A helix-borne tryptophan is the most distinctive residue of this site on N-(5'-phosphoribosyl)anthranilate isomerase from Saprospirales. It belongs to a largely nonpolar helical patch bordered by more polar loops. The binder is a 124-residue nanobody, numbered sequentially rather than by an antibody scheme. All structures and binding outcomes here are a model's in silico predictions, not measurements.

Target sequence: MLKTKVKASSVTNLTDARYFAAWEIEWLGFNFDAGSGAYIQPQAMQAIKEWVDGVKIIGEFGLQPPEEILSAADLLELDGVQLGQFSGLDTLKALHDNEAPILLEVVVEEAGRLKEATAGWPAMAPYVEAFLLNFDKNGIGWDSLTGPPLEYLQGLCRDYPILISLDFNAETLEEALDILQPYGINVRGGAEEKVGFKSFDELDELFEALETFD

Starting nanobody: DVQLVESGGGLVHPGGSLRLSCAASGRTDDTETMGWFRQAPGKDREFVAAILLILELTYYADSVQGRFTISRDNDKNSVYLQMNSLKPEDTAVYYCAAQESLLGVDREENYDYWGRGTQVTVSS

Computed backbone of the complex, before any changes:
């Protein structure tokens, strides 16, 4: 059992999907936006589902119309959808009204601009299951979250369900969980030795830090 | 690293058939997708077919759908491209490619390893 909820975003291969599912994470994300470099064929995700168990499947979309997203979610039997920061409130309402759980990703440009990045959340919160704050995409590390930005983030984590996406190691992860008590965290779906991806050894250290024993 | 070696190219008349083979060697355990691309003289390299190895799903470019079949050898790290009803437009160098992921199969930038190619010529 893990200390917090975990989502793996944009999983791109069967080996990684099985790795994350074996740790009993909450969500596996697969990218279905054809304009994305992380896109996979939806049929590949359907086949991957036969090799994993006990994990929710999230489809990650771009700016497709809500009816296209809903049609895909039904056809692929998704447990929810993830949308990006440029999705409009009308899209959130349309999906919510049709009972599609939503994760809404916000990419943080700078630690000092977190308030601007989240200003719309009071209006959006009724329609989403959780927000995903992505510090990782712009290389914002845990050590740069100090002072007023950190205090603001603590407040956000008290008021909203938030998945924190940040390039943690085991020590910074434990500290962040103690201080923020977020709804969960997000990790990148790739485990290959590529730029910005963690090895299985590094992921093992993170998950071992999250383990709880009854 | 993965090394890919194509074979089976040659000269064939329109309407004929050829079977291309691609043998993968080296560090192949992490390979999840293998595919075929082709490049005609003066044109960009284009997607032909792909197979998701363990998942056994196949994909084809519209121009070859129904004429070409990609398959794999269960006991070997080899894939095959059976090309039937060949047309002069199929004349190209055919490249085998592999990726360690299930990324979009028709994007050459998603493939990590490439063979040196084999020539297929369809001519009277």
């Amino acid at each position: 059992m893990l200390k917090t909820k975990v989502k793996a975003s944009s999983v791109t291969n069967l080996t990684d999907a099985r790795y994350f599912a074996a740790w009993e994470i909450e969500w596996l994300g697969f990218n279905f936006d054809a304009g994305s470099g992380a896109y996979i064929q939806p049929q590949a995700m359907q086949a991957i589902k036969e090799w994993v168990d006990g994990v929710k499947i999230i489809g990650e979309f771009g700016l497709q119309p809500p009816e296209e997203i809903l049609s895909a979610a039904d056809l692929l039997e998704l447990d929810g959808v993830q949308l990006g920061q440029f999705s409009g409130l009308d899209t959130l309402k349309a999906l919510h009204d049709n009972e599609a759980p939503i994760l809404l990703e916000v990419v943080v440009e700078e630690a000092g601009r977190l308030k601007e990045a989240t200003a719309g959340w009071p209006a959006m919160a009724p329609y989403v299951e959780a927000f995903l704050l992505n510090f990782d995409k712009n290389g914002i590390g845990w050590d740069s979250l100090t002072g007023p930005p950190l205090e603001y983030l603590q407040g956000l984590c008290r008021d909203y369900p938030i998945l924190i996406s940040l390039d943690f190691n085991a020590e910074t992860l434990e500290e962040a969980l103690d201080i923020l008590q977020p709804y969960g965290i997000n990790v990148r779906g790739g485990a290959e030795e590529k730029v910005g991806f963690k090895s299985f050894d590094e992921l093992d250290e993170l998950f071992e830090a999250l383990e709880t024993f009854d | 690293d993965v090394q890919l070696v194509e074979s089976g190219g040659g000269l064939v008349h329109p309407g004929g058939s050829l079977r291309l083979s691609c043998a993968a060697s080296g560090r192949t355990d992490d390979t999840e997708t293998m595919g075929w691309f082709r490049q005609a003289p003066g044109k960009d390299r284009e997607f032909v077919a792909a197979i998701l190895l363990i998942l056994e799903l196949t994909y084809y470019a519209d121009s070859v759908q129904g004429r070409f079949t990609i398959s794999r050898d269960n006991d070997k790290n080899s894939v095959y491209l059976q090309m039937n009803s060949l047309k002069p437009e199929d004349t190209a160098v055919y490249y085998c490619a592999a990726q360690e992921s299930l990324l979009g199969v028709d994007r050459e930038e998603n493939y990590d390893y490439w063979g040196r190619g084999t020539q297929v010529t369809v001519s009277s």

At the start, the binder's CDR2 lies against the target's helices, with its Ile54 reaching Leu14 and Trp51. CDR3 hydrogen-bonds to the backbone of target loop residues Thr12, Ala34, Ser36 and Tyr39, while Glu32 in CDR1 bonds to the target's Leu14 and Thr15.

## Trial 1: CDR2 position 55

The p.Leu55Gln substitution greatly reduces predicted affinity for the target. The binder's leucine rests on target Ala44 and Ala47, whereas the glutamine variant cannot be placed reliably. Alanine side chains offer an amide no hydrogen-bond partner, so this patch probably needs nonpolar cover.

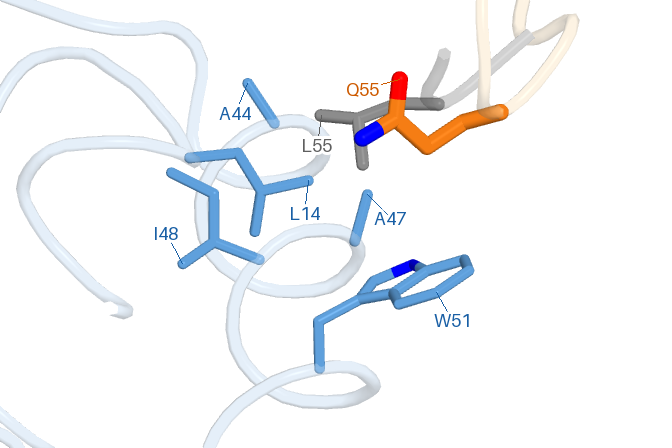
The p.Leu55Gln mutation near target Ala44 and Ala47, with the old side chain in gray, the new one in orange and target residues in blue. Dashes in these pictures mark polar contacts in a single prediction; the discussion ignores those that don't recur across predictions.

## Trial 2: CDR3 position 103

With p.Leu103Phe, the computed affinity of the binder falls sharply. Leucine fits against target Thr12 and Ala38, but the model finds no dependable complex with phenylalanine. Both residues are hydrophobic, which suggests that the larger, rigid ring is the difficulty.

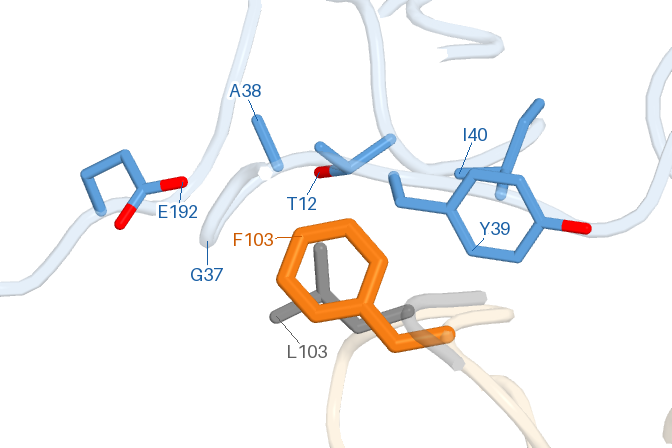
The p.Leu103Phe mutation beside target Thr12, Ala38 and Tyr39.

## Trial 3: CDR3 position 102

With p.Leu102Tyr, the binder is predicted to rank below the running best. Leu102 shares a backbone hydrogen bond with target Thr12 and touches Asn13 and Ile48. The tyrosine variant has an uncertain binding mode in this background, so its contacts cannot explain the decline.

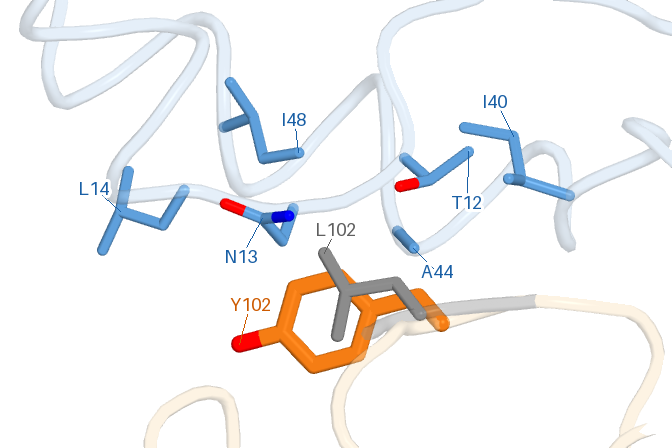
The p.Leu102Tyr mutation among target Thr12, Asn13, Leu14 and Ile48.

## Trial 4: CDR2 position 57

Once p.Leu57Pro is in the sequence, affinity is expected to be much lower. Leucine lies against target Gln43, and no credible arrangement emerges with proline. Proline has less reach, lacks a backbone NH and restricts the chain, so it may both lose that contact and distort CDR2.

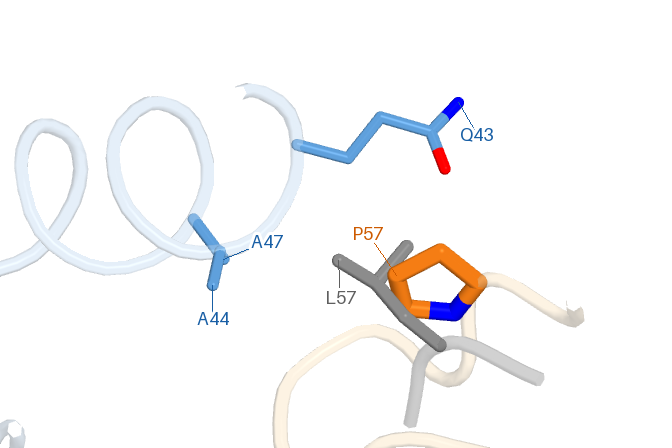
The p.Leu57Pro mutation next to target Gln43, Ala44 and Ala47.

## Trial 5: CDR2 position 59

Once p.Tyr59Phe is introduced, the nanobody becomes a tighter binder in the model. Tyrosine contacts target Gln41, while phenylalanine contacts both Gln41 and Gln43. The backbone of binder Val105 also gains a hydrogen bond to Gln41. Removing the hydroxyl may let the ring settle more closely against the glutamines. This mutation is carried forward in the new running best.

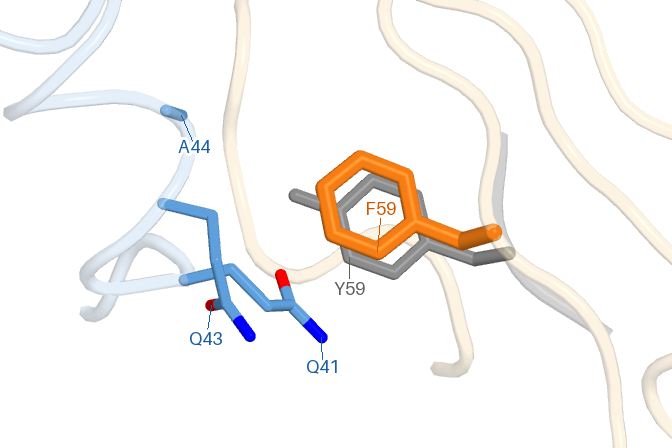
The p.Tyr59Phe mutation beside target Gln41, Gln43 and Ala44.

## Trial 6: CDR3 position 103

As a result of p.Leu103Phe, now tested alongside Phe59, much predicted affinity is lost. The leucine's fit against target Thr12 and Ala38 again gives way to an unreliable complex. The change in CDR2 apparently does nothing to make room for a ring here.

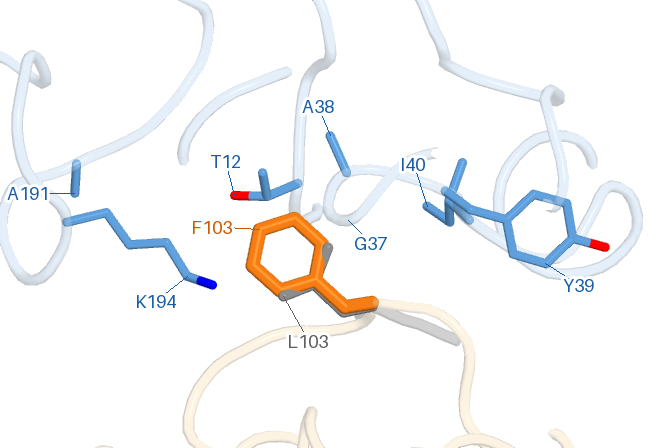
The p.Leu103Phe mutation near target Thr12, Ala38 and Lys194.

## Trial 7: CDR2 position 59

The p.Phe59Trp substitution markedly reduces modelled affinity. Tryptophan keeps the contact with target Gln41 but loses the one with Gln43. Of the aromatic residues tried here, only phenylalanine engages both glutamines, suggesting that this surface suits a compact ring with no polar group.

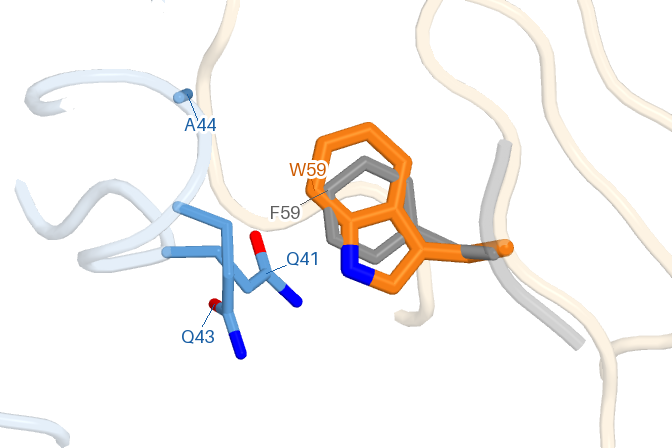
The p.Phe59Trp mutation alongside target Gln41, Gln43 and Ala44.

## Trial 8: CDR3 position 105

With p.Val105His, predicted affinity falls steeply. Val105 bonds to target Gln41 through its backbone, and the histidine variant has no trustworthy placement. Histidine could in principle make the same bond, so its bulkier, polar side chain may instead disturb the way the loop sits.

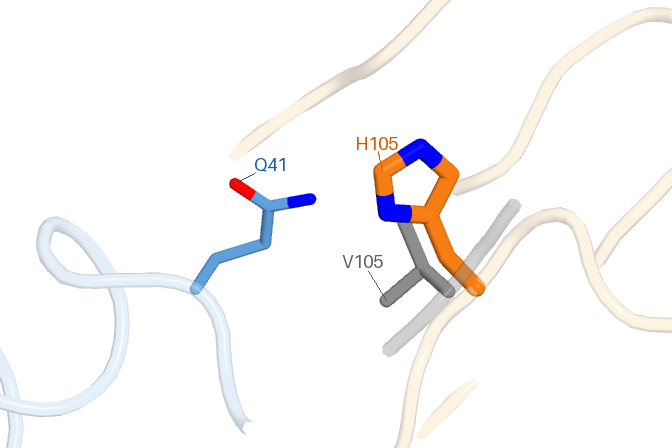
The p.Val105His mutation next to target Gln41.

## Trial 9: CDR3 position 101

With p.Ser101Ile, the binder likely ranks far below the running best in computed binding. Serine only grazes target Thr12 and Asn13, yet the model cannot settle on a complex with isoleucine. A light contact need not mean spare room, and the branched side chain may crowd the neighboring backbone bond between binder residue 102 and target Thr12.

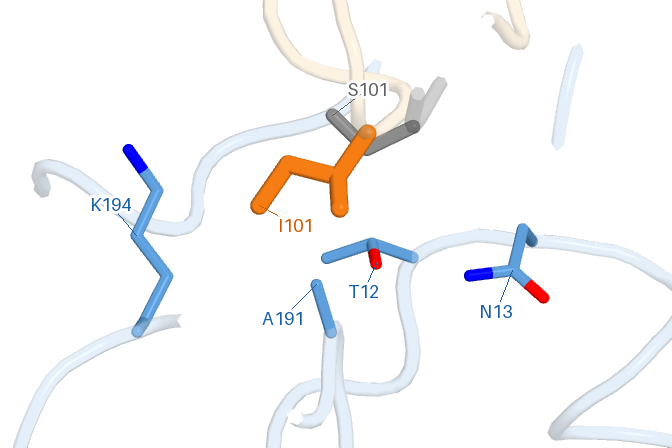
The p.Ser101Ile mutation near target Thr12, Asn13, Ala191 and Lys194.

## Trial 10: CDR3 position 100

Once p.Glu100Gln is in the sequence, predicted affinity is higher. The binder's glutamate sits close to target Glu193, bringing negative charges together. Glutamine is similar in size but neutral, and it makes no persistent target contact in this design. The gain therefore probably comes from relieving repulsion. The running best now carries Phe59 and Gln100.

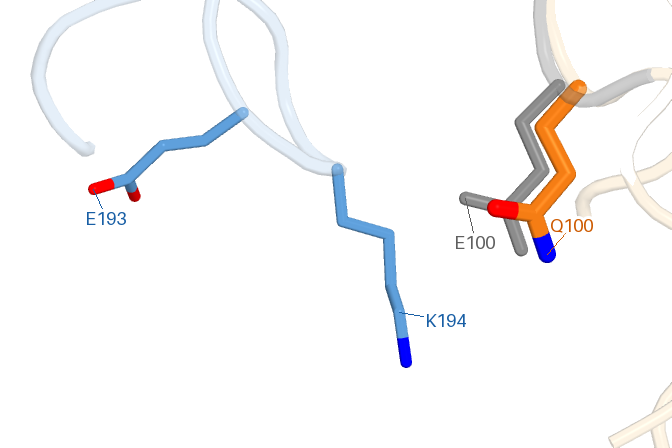
The p.Glu100Gln mutation near target Glu193 and Lys194.

## Trial 11: CDR3 position 103

Once p.Leu103Trp is introduced, the nanobody is expected to be a far weaker binder. As with phenylalanine, no well-defined complex replaces the one in which leucine meets target Thr12 and Ala38. Together, these results suggest that the space between the target's loops accepts a branched aliphatic side chain but not a bulky ring.

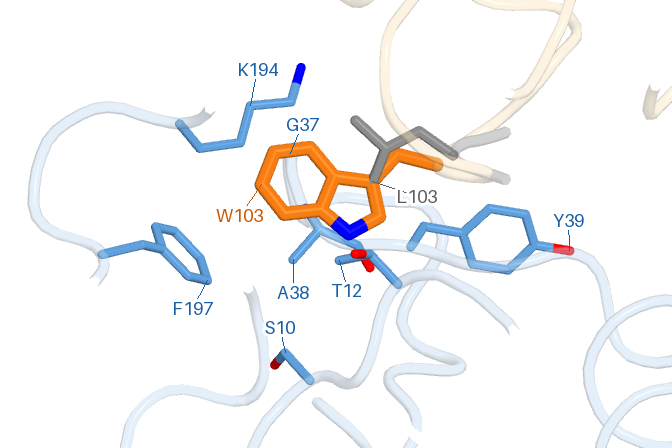
The p.Leu103Trp mutation among target Thr12, Ala38, Tyr39 and Phe197.

## Trial 12: CDR2 position 52

As a result of p.Leu52Trp, a large share of modelled affinity is lost. Leucine sits on target Ala44, whereas tryptophan leaves it and reaches Leu14, Ala47 and Ile48. Elsewhere, binder Asp106 gains a hydrogen bond to target Gln41, and binder Ile54 loses contact with target Trp51. The indole may wedge CDR2 out of its preferred position, although the contacts alone do not account for so large a drop.

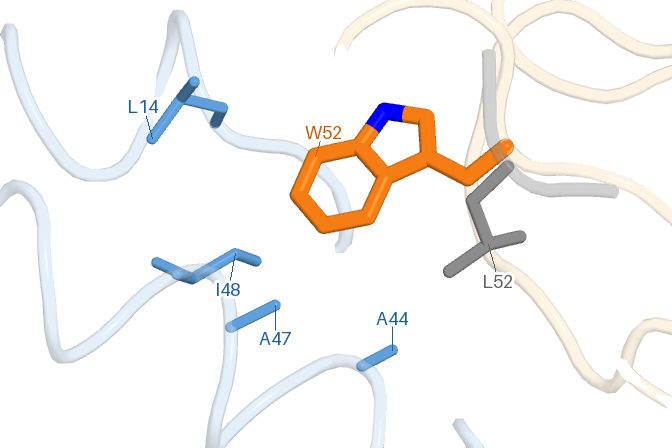
The p.Leu52Trp mutation facing target Leu14, Ala44, Ala47 and Ile48.

## Trial 13: CDR3 position 102

The p.Leu102Tyr substitution, now made alongside Phe59 and Gln100, enhances predicted affinity. Tyrosine keeps the leucine's backbone bond to target Thr12 and its packing against Thr12, Asn13 and Ile48, and it extends to Leu14. Binder Asp106 gains a bond to target Gln41 and binder Ile54 leaves target Trp51, but both shifts also occur in trial 12, so neither explains the outcome alone.

The same mutation lowers predicted affinity in trial 3. The ring's extra reach thus seems useful only with one or both of the earlier mutations present, and the trials do not separate their roles. Tyr102 joins the running best.

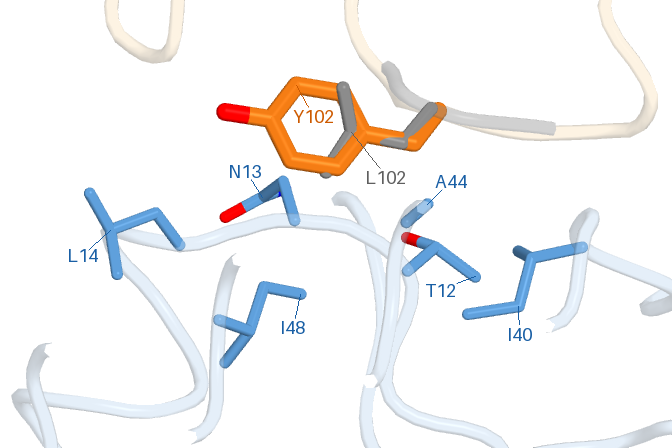
The p.Leu102Tyr mutation against target Thr12, Asn13, Leu14 and Ile48.

## Trial 14: CDR3 position 104

With p.Gly104Ser, computed affinity falls substantially. Gly104 forms a backbone hydrogen bond with the backbone of target Tyr39, and the serine variant's position on the target is unresolved. This close approach may require the absence of a side chain, or a backbone conformation that glycine adopts most easily.

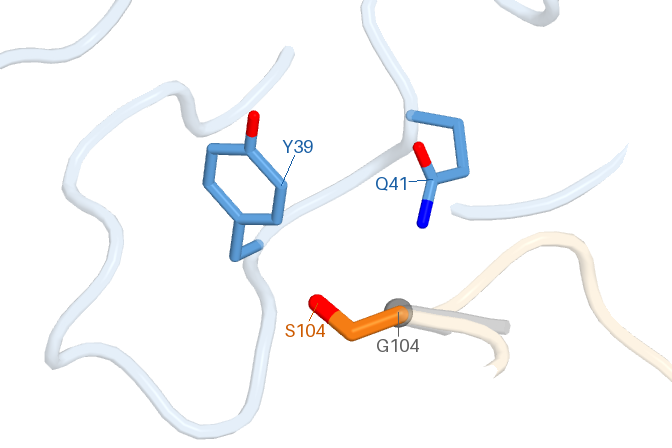
The p.Gly104Ser mutation beside target Tyr39 and Gln41.

## Trial 15: CDR3 position 101

With p.Ser101Gln, the binder is predicted to rank far below the running best. Serine lightly brushes target Thr12 and Asn13, while glutamine yields no convincing complex. Since polar glutamine and nonpolar isoleucine both fare poorly, size is a likelier constraint than polarity.

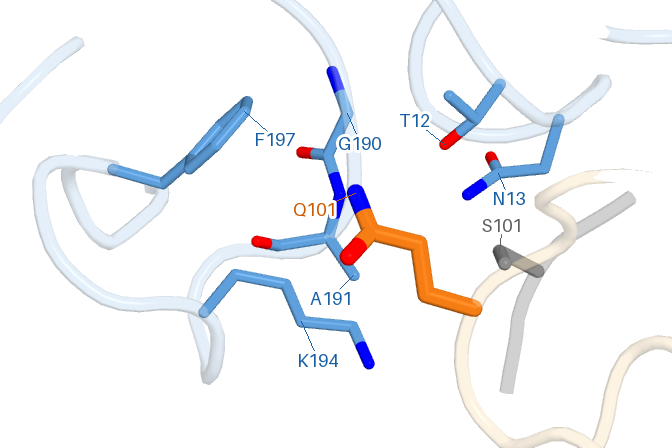
The p.Ser101Gln variant laid onto the earlier design's pose, near target Thr12, Asn13, Ala191 and Lys194.

## The resulting design

The best design overall comes from trial 13 and combines p.Tyr59Phe, p.Glu100Gln and p.Leu102Tyr. It is predicted to bind far better than the starting nanobody, and its interface is modelled with confidence.

Final nanobody: DVQLVESGGGLVHPGGSLRLSCAASGRTDDTETMGWFRQAPGKDREFVAAILLILELTFYADSVQGRFTISRDNDKNSVYLQMNSLKPEDTAVYYCAAQQSYLGVDREENYDYWGRGTQVTVSS

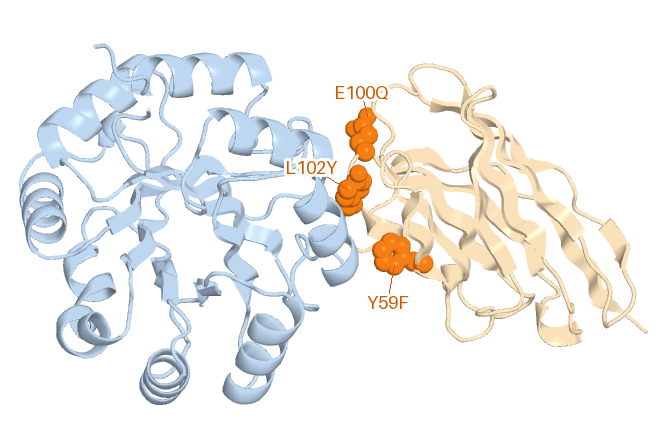
The whole final complex, with the target in pale blue, the binder in pale orange and the side chains that differ from the start as orange spheres.

## What the target wants

On the target's helices, the predictions favor moderately sized nonpolar side chains. Binder Leu52 covers Ala44, Leu55 meets Leu14 and Ala47, and Leu57 lies on Gln43, while binder Phe59 spans target Gln41 and Gln43. They disfavor tryptophan at binder position 52 or 59, glutamine at 55 and proline at 57.

Along the target's loops, they favor a closely fitted CDR3, with backbone bonds from binder residues 102, 104 and 105 to Thr12, Tyr39 and Gln41, respectively. The binder does best with a small serine at 101, leucine at 103, glycine at 104 and valine at 105, and every enlargement tried at these positions is heavily penalized. Tyrosine at 102 reaches target Leu14 and Ile48, but is favored only in the background containing Phe59 and Gln100. Binder Asp106 and Arg107 add hydrogen bonds to target Gln41 and the backbone of Ala34 and Ser36, though neither is tested by mutation.

Near target Glu193, the predictions favor a neutral amide over an acid at binder position 100, and in the final model Gln100 hydrogen-bonds to that glutamate. Binder Asp112 forms a salt bridge with target Lys194, while binder Asp30 presents an untested like charge to Glu193. Overall, the predictions favor preserving the backbone pairing, removing charge repulsion and avoiding extra bulk at most positions tried.